An arginine projects from a short helix of Endonuclease III-like protein 1, a DNA repair enzyme, offering a binder both a positive charge and a long hydrocarbon stem. An 89-residue minibinder is modelled against the surface around it. All structures and binding changes described here are computational predictions, not observations.

Target sequence: ALPLGTPPPPAERRTAQGHRDLPPAQEPGAERPRAAPWQPRRWRQQLERIRHMRSRRDAPVDRMGVQTCCDSGAAPQVMRYQVLLSLMLSSQTKDEVTSAAMQRLRQRGLTVDSILQMDDATLGQIIYPVGFWRTKVKYIKQTTAILKEQYGGDIPSTVEELVKLPGVGPKMAHLAMHIAWNRVTGISVDTHVHRITNRLKWVKKETKSPEETRLALEDWLPRDLWKEINWLLVGFGQQTCLPVNPRCGECLNRDICPAAKRR

Starting binder: DLLALFRGATKRNARRVIRRLEEKLAALQAAGDPATKDLQDRILDQIDFLENGIEEAPGERFDEDFSYEFYENSRKLLPDEELRRLFRQ

In silico complex, binder last:
């Protein structure tokens, strides 16, 4: 079931018992990969054409720096905390507003201890007008207390533990793993990635949210592409595969895209 | 589907949600229960988010990113059926 168009293997129970995982005659060696999961038709060709369209690196995402900032001279755990804090502030907030808030916090010595010693009203004044600043004050204080009490003042190093922190969801946890721990643990899916992958039918069934899309993509997309795919599709969505009136006439995928519209 | 309604969200839809959130906030404030302080803060944050979106959006319809956040945050504060009603009128 490896070729394109072959259905995924039956929903064999992947049981610990291993009853009939694979027929013996189909395993020429223990190192053979398992049967390939479902994959979208022509996805490699579609991806290569997107790479070509993105080769000039002239989308807004290519000009905006990724991040933010941590104090590059600080101890590693302080830097990791500042990464997590910047991610918590950045949700639903413009980059320049987040950057300014982080600068104000860093001017006061930004550490787990300094945040815990700061009262809520002062923290709120410093981060204002970050989006949802009232709620974020509470999440930041609660999360920082957990880090102090349970993680020795460092942030957790797994997605499973990160998502348990107040104010930290799956997208933020994967970004923290990538930026703070330099580990790619999942595909970053925003509305561009969500829209485009549904248009290309890179998901078996239409998904309703970026999180559903993340899970659906992770089921089949090779891991070595997970970091690249966000950057590619965000820029493609900014320039060509627009939310409204996509520029299908300029899209190299127009002849193999299920959602293409004539120009 | 509720998310499908929000994909076409307009400034009018946002103003109606703001009004409903203001009514809910006023009721919580009148009841005076300190256990609702966190909920009141979340309501105020969502009102700010929607007001800023109305001011900044160039047209009557919101872009896809804003519409998704509008959906995600509003359903934490109001029942789905109430949100559907606010979008149908």
């Amino acid at each position: 079931a490896l070729p394109l168009g072959t259905p995924p293997p039956p929903a064999e129970r992947r049981t610990a018992q291993g009853h009939r995982d694979l027929p013996p005659a189909q395993e020429p060696g223990a190192e053979r990969p398992r049967a390939a999961p479902w994959q979208p038709r022509r996805w490699r060709q579609q991806l290569e054409r997107i790479r070509h369209m993105r080769s000039r690196r002239d989308a807004p995402v290519d000009r905006m720096g990724v991040q933010t900032c941590c104090d590059s001279g600080a101890a590693p755990q302080v830097m990791r905390y500042q990464v997590l804090l910047s991610l918590m502030l950045s949700s639903q907030t413009k980059d320049e507003v987040t950057s300014a808030a982080m600068q104000r916090l860093r001017q006061r010595g930004l550490t787990v201890d300094s945040i815990l010693q700061m009262d809520d009203a002062t923290l709120g004044q410093i981060i204002y007008p970050v989006g949802f600043w009232r709620t974020k004050v509470k999440y930041i204080k609660q999360t920082t207390a957990i880090l102090k009490e349970q993680y020795g003042g460092d942030i957790p190093s797994t997605v499973e533990e990160l998502v348990k922190l107040p104010g930290v969801g799956p997208k933020m946890a994967h970004l923290a793993m990538h930026i703070a721990w330099n580990r790619v643990t999942g595909i970053s899916v925003d509305t561009h990635v969500h829209r485009i992958t549904n248009r290309l039918k890179w998901v078996k069934k239409e998904t309703k949210s970026p999180e559903e899309t993340r899970l659906a993509l992770e089921d089949w997309l090779p891991r070595d592409l997970w970091k690249e795919i966000n950057w590619l599709l965000v820029g493609f969505g900014q320039q060509t595969c627009l939310p409204v009136n996509p520029r299908c006439g300029e899209c190299l995928n127009r002849d193999i895209c299920p959602a293409a519209k004539r120009r | 589907d509720l998310l499908a309604l929000f994909r076409g969200a307009t400034k009018r839809n946002a103003r109606r949600v703001i009004r409903r959130l203001e009514e809910k906030l006023a009721a919580l404030q009148a009841a005076g229960d300190p256990a609702t302080k966190d909920l009141q803060d979340r309501i105020l944050d969502q009102i700010d988010f929607l007001e800023n979106g109305i001011e900044e959006a160039p047209g009557e319809r919101f872009d896809e990113d804003f519409s998704y956040e509008f959906y995600e945050n509003s359903r934490k504060l109001l029942p789905d059926e109430e949100l559907r009603r606010l979008f149908r009128q």

The arginine is target R134. The binder's third helix lies against it and nearby target F132, T135 and K138, while the fourth helix reaches target Q92, T191 and R195. The starting binder is the first baseline, and all replacements are in the binder.

## D48F

D48, on the third helix, forms a salt bridge with target R134. Relative to the baseline, D48F is predicted to reduce binding sharply. No reliable pose emerges, probably because a neutral ring cannot supply the charge pairing.

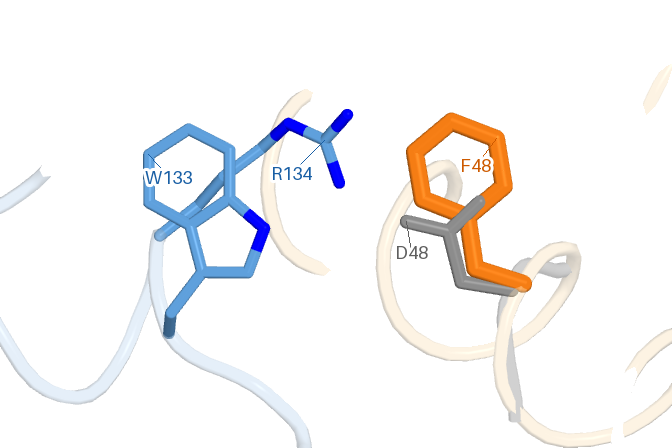
D48F laid onto the baseline pose near target W133 and R134, with the old side chain gray, the new one orange and target residues blue. Throughout, dashed lines are the polar contacts of just the one model drawn; the discussion ignores those that don't recur across predictions.

## N52R + E69K

N52, on the third helix, has no lasting target contact; E69, on the fourth, packs against and hydrogen-bonds to target Q92. Swapped into the baseline, the pair boosts predicted binding, and both are carried forward. R52 stays free of the target, and K69 keeps the packing without the hydrogen bond. These contacts do not explain the gain, and neither replacement can be credited alone.

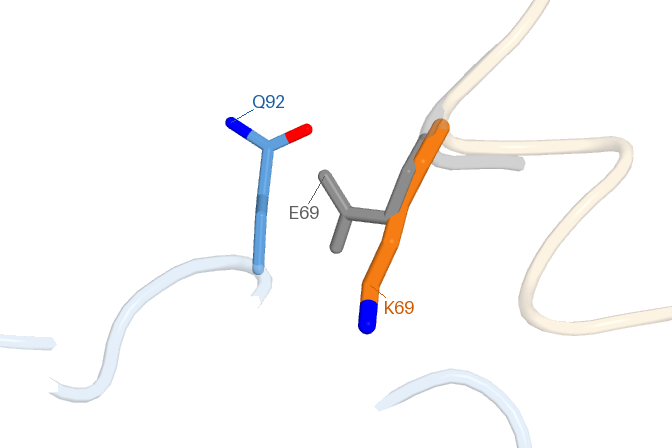
E69K beside target Q92.

## K37Q + L44N

On the third helix, K37 grazes target K138 and L44 packs against target R134. The computed effect of K37Q + L44N is unfavorable. Both new residues keep those contacts. Polar asparagine may suit the arginine's stem less well than leucine, although K37Q could also contribute.

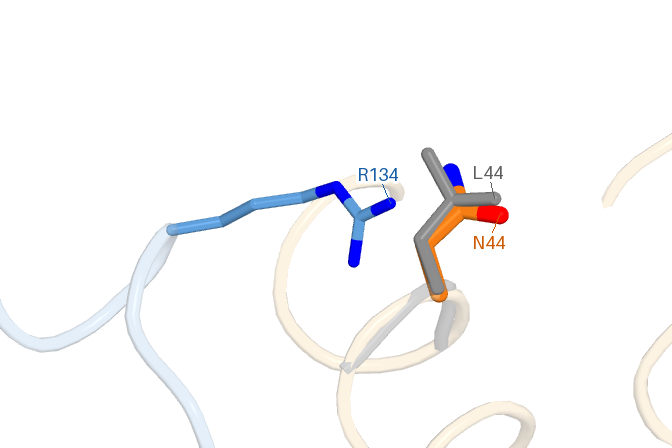
L44N beside target R134.

## E56R + E64R

E56, on the third helix, forms a salt bridge with target K94; E64, on the fourth, forms one with target R195 and packs against it and P243. This variant is predicted to perform far worse than the baseline. It finds no dependable placement, plausibly because both reversals put like charges together.

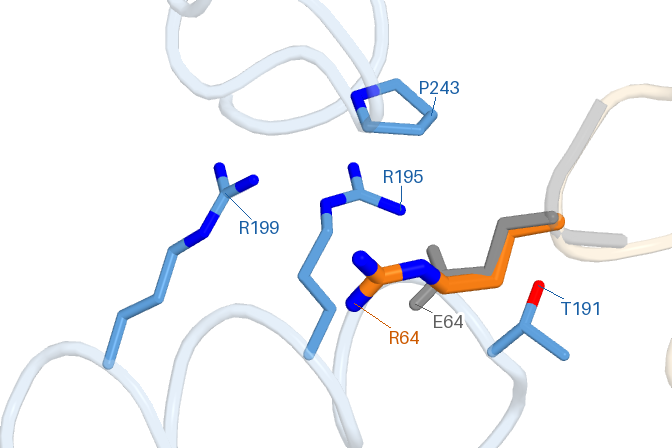
E64R laid onto the baseline pose near target T191, R195, R199 and P243.

## D41W + D48W

D41, on the third helix, packs against target R134 and pairs with target K138, while D48 pairs with R134. In silico, affinity declines steeply with the two tryptophans. The pose becomes uncertain, as might follow from trading acids for bulky rings against a basic patch.

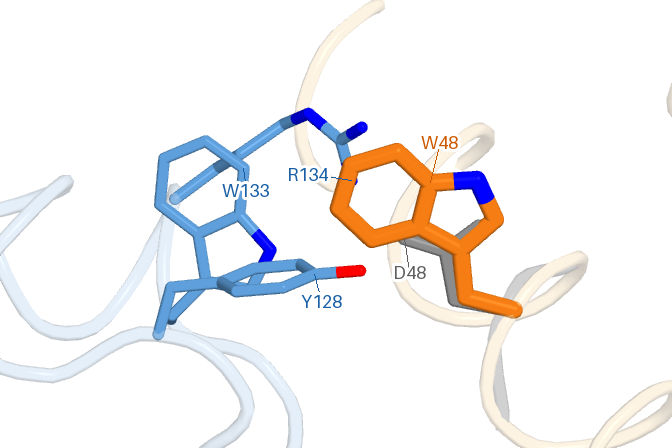
D48W laid onto the baseline pose near target Y128, W133 and R134.

## G59S

G59 lies in a loop without steady target contact. What G59S does to predicted binding is essentially nothing, and the baseline stands. Serine is equally uninvolved, which probably explains the indifference.

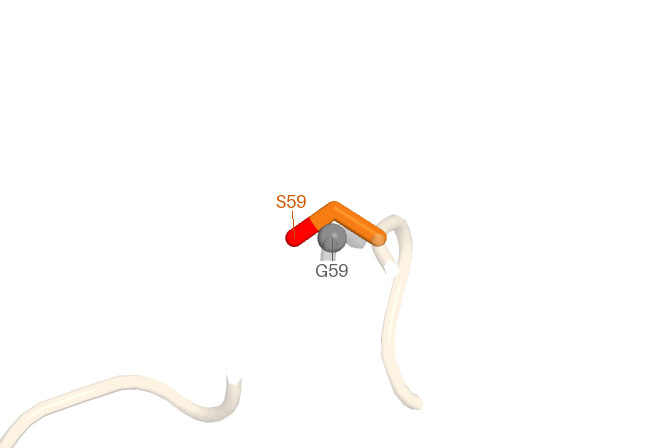
G59S, with no target residue close enough to draw.

## R42Q

R42, on the third helix, only brushes target T135. R42Q strengthens modelled binding and joins the baseline. Glutamine makes the same marginal contact, so the benefit may come from removing a positive charge near target R134 and K138.

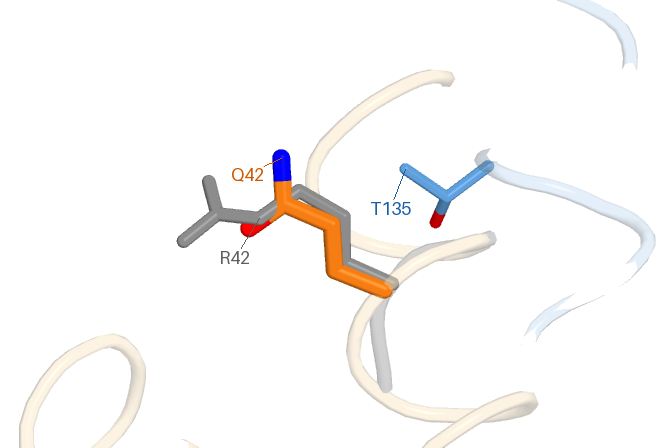
R42Q beside target T135.

## L44F

L44 rests against target R134. The predicted effect of L44F is strongly unfavorable. No convincing complex forms. Since phenylalanine is also hydrophobic, its larger, rigid shape is the likely difficulty.

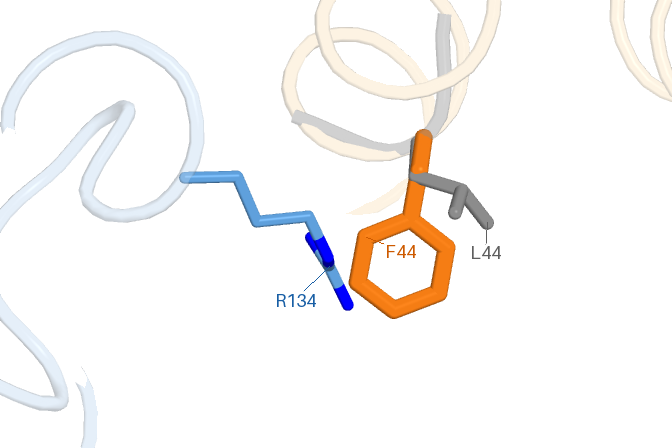
L44F laid onto the baseline pose beside target R134.

## L44G + K69R

L44 packs against target R134, and K69 against target Q92. This variant is expected to bind less well than the baseline. G44 gives up the packing but makes a backbone hydrogen bond to R134; R69 still meets Q92 but approaches the like charge of target K171. Either lost packing or repulsion could be responsible.

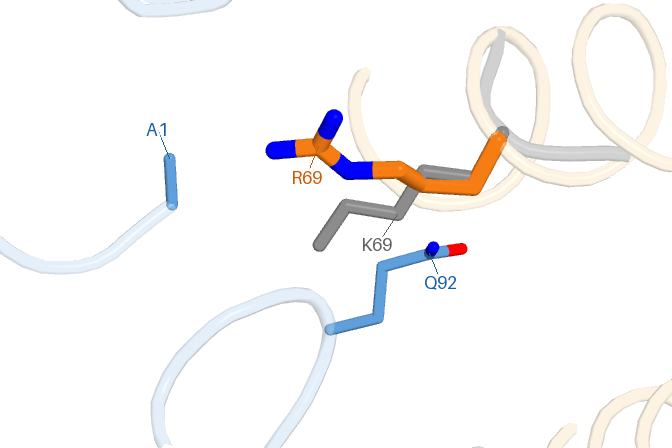
K69R with target A1 and Q92.

## N73D

N73, on the fourth helix, hydrogen-bonds to target Q92 and packs against target F132. Computed affinity falls far below the baseline's with N73D. The model cannot settle on a pose. Aspartate has nearly the same shape, which points to the lost hydrogen-bond donor or the cost of placing a charge beside an aromatic ring.

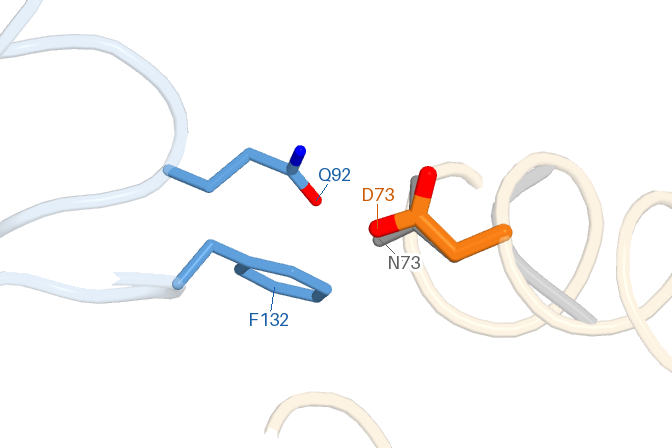
N73D laid onto the baseline pose near target Q92 and F132.

## Q46L + Q89N

Q46, on the third helix, skims target F132, while the terminal Q89 has no regular contact. Together the replacements improve predicted binding, and both enter the baseline. L46 still only skims F132, and N89 remains unengaged. Leucine may be a better neighbour for the ring, but the contacts show no clear cause and neither replacement is isolated.

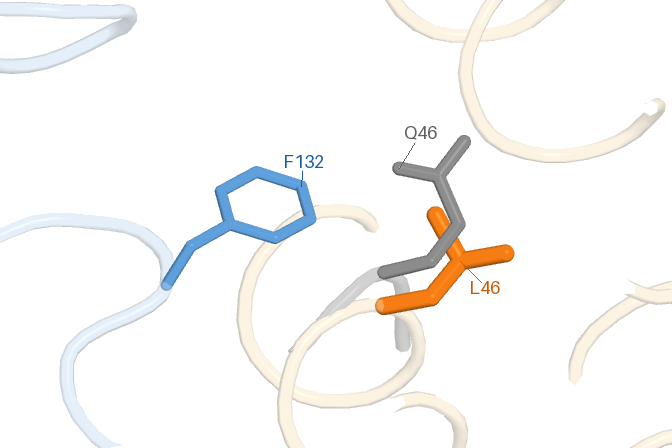
Q46L beside target F132.

## D45L + D48Y

D45, on the third helix, packs against target F132 and R134, forms a salt bridge with R134, and hydrogen-bonds to the T135 side chain and the backbone of R134 and T135. D48 also pairs with R134. Changing both severely impairs modelled binding. No trustworthy pose remains, presumably because neither new residue can stand in for a carboxylate.

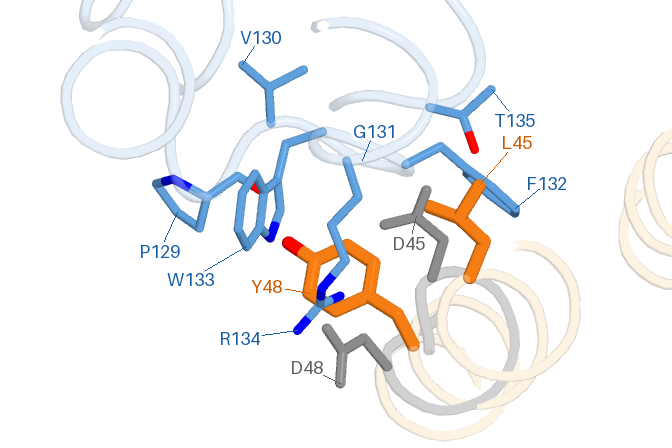
D45L + D48Y laid onto the baseline pose along target P129 to T135.

## D48Y

Here D48, the salt-bridge partner of target R134, changes alone. The computed effect is again highly unfavorable. Y48 lightly touches target Y128 and P129, and binder L46 now packs against target F132, but these contacts apparently cannot replace the bridge. The preceding loss therefore cannot be assigned specifically to D45L.

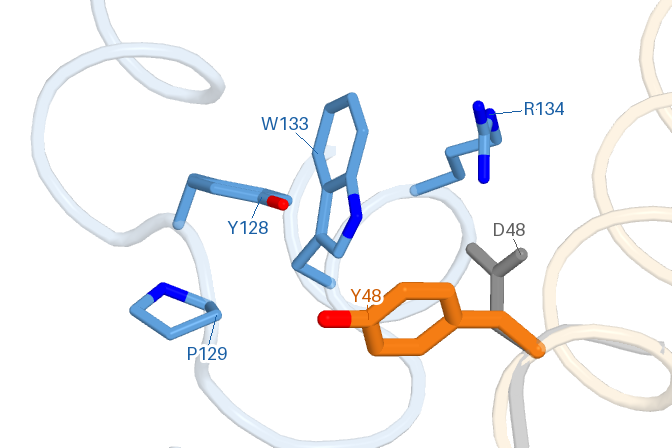
D48Y among target Y128, P129, W133 and R134.

## D41E + D45W

In this baseline D41 simply packs against target R134, while D45 holds its network around target F132, R134 and T135. The variant is predicted to fare much worse than the baseline. Its placement is unresolved. D41E conserves charge, making the bulky tryptophan the likelier cause, though this is not tested separately.

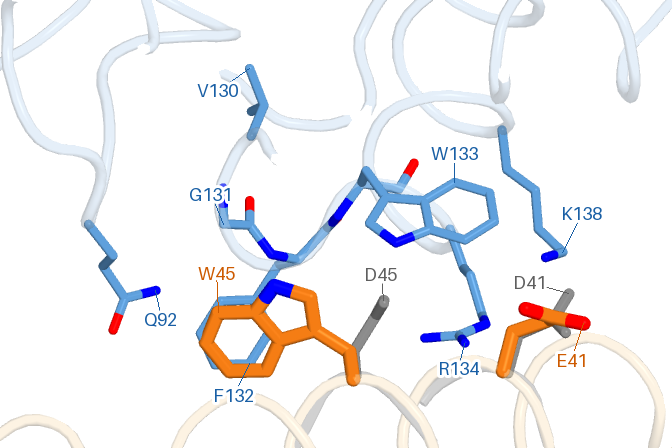
D41E + D45W laid onto the baseline pose near target F132, W133, R134 and K138.

## Y68A

Y68, on the fourth helix, now makes only glancing contact with target S209. In silico, Y68A lowers affinity greatly. The binder has no secure pose, which so small a contact does not explain; the ring may support the binder's own fold.

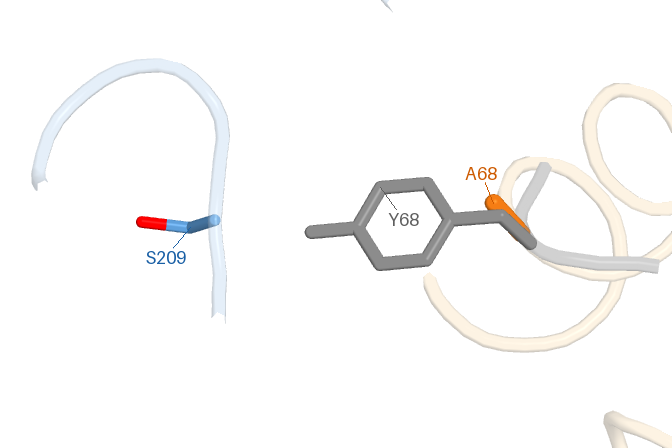
Y68A laid onto the baseline pose near target S209.

## D41R + E64K

D41 lies against target R134, and E64 pairs with target R195 while packing against it and P243. These replacements are predicted to weaken binding drastically. No credible pose is found, consistent with new positive charges facing target arginines, although their shares are unknown.

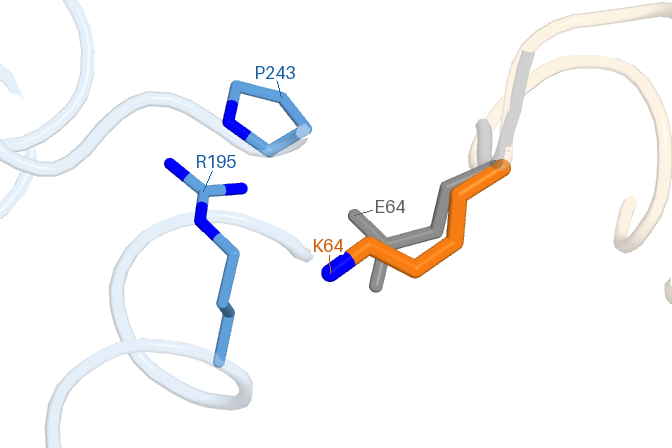
E64K laid onto the baseline pose near target R195 and P243.

## L46F + N73D

L46 grazes target F132, and N73 contacts both F132 and target Q92. Swapped into the baseline, the pair heavily impairs computed binding. The binder shifts, leaving neither new residue in steady contact. N73D is very damaging by itself, so little can be inferred about L46F beyond its failure to compensate.

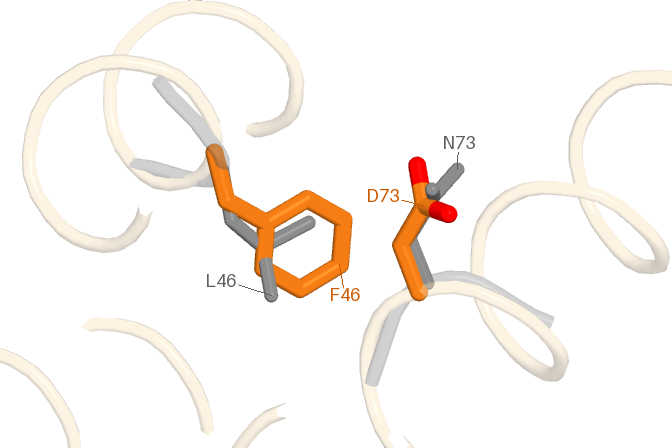
L46F + N73D, with the baseline binder laid onto the new pose and no target residue close enough to draw.

## The resulting design and its site

The best design carries R42Q + Q46L + N52R + E69K + Q89N. It is predicted to bind far better than the starting binder, with a confidently modelled interface.

Final binder: DLLALFRGATKRNARRVIRRLEEKLAALQAAGDPATKDLQDQILDLIDFLERGIEEAPGERFDEDFSYKFYENSRKLLPDEELRRLFRN

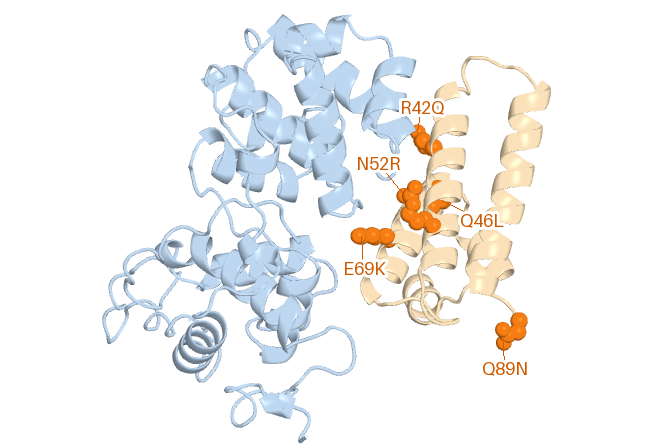
The final complex, with the target pale blue, the binder pale orange and side chains that differ from the start as orange spheres.

The predictions favor a binder that meets this basic surface with acids. Binder D45 and D48 engage target R134, with D45 also bonding to the backbone there and to T135. Binder D38, E56 and E64 pair with target K138, K94 and R195, respectively, and D41 packs against R134. Of these acids, only D48 is tested alone; support for the others comes from paired replacements or modelled contacts.

Around those charges, the models favor a medium-sized aliphatic residue at binder position 44, against target R134, and a neutral amide at 73, between target Q92 and F132. Binder F49 packs against F132 and K69 against Q92, and Y68 is worth keeping despite its slight contact. The predicted gains arise at the margins, with neutral glutamine at 42 the only one isolated. The changes to avoid are aromatic rings at 44 or 48, an acid at 73, truncation at 68 and, on the evidence of pairs, hydrophobic residues at 45 or positive charges in place of the interface acids.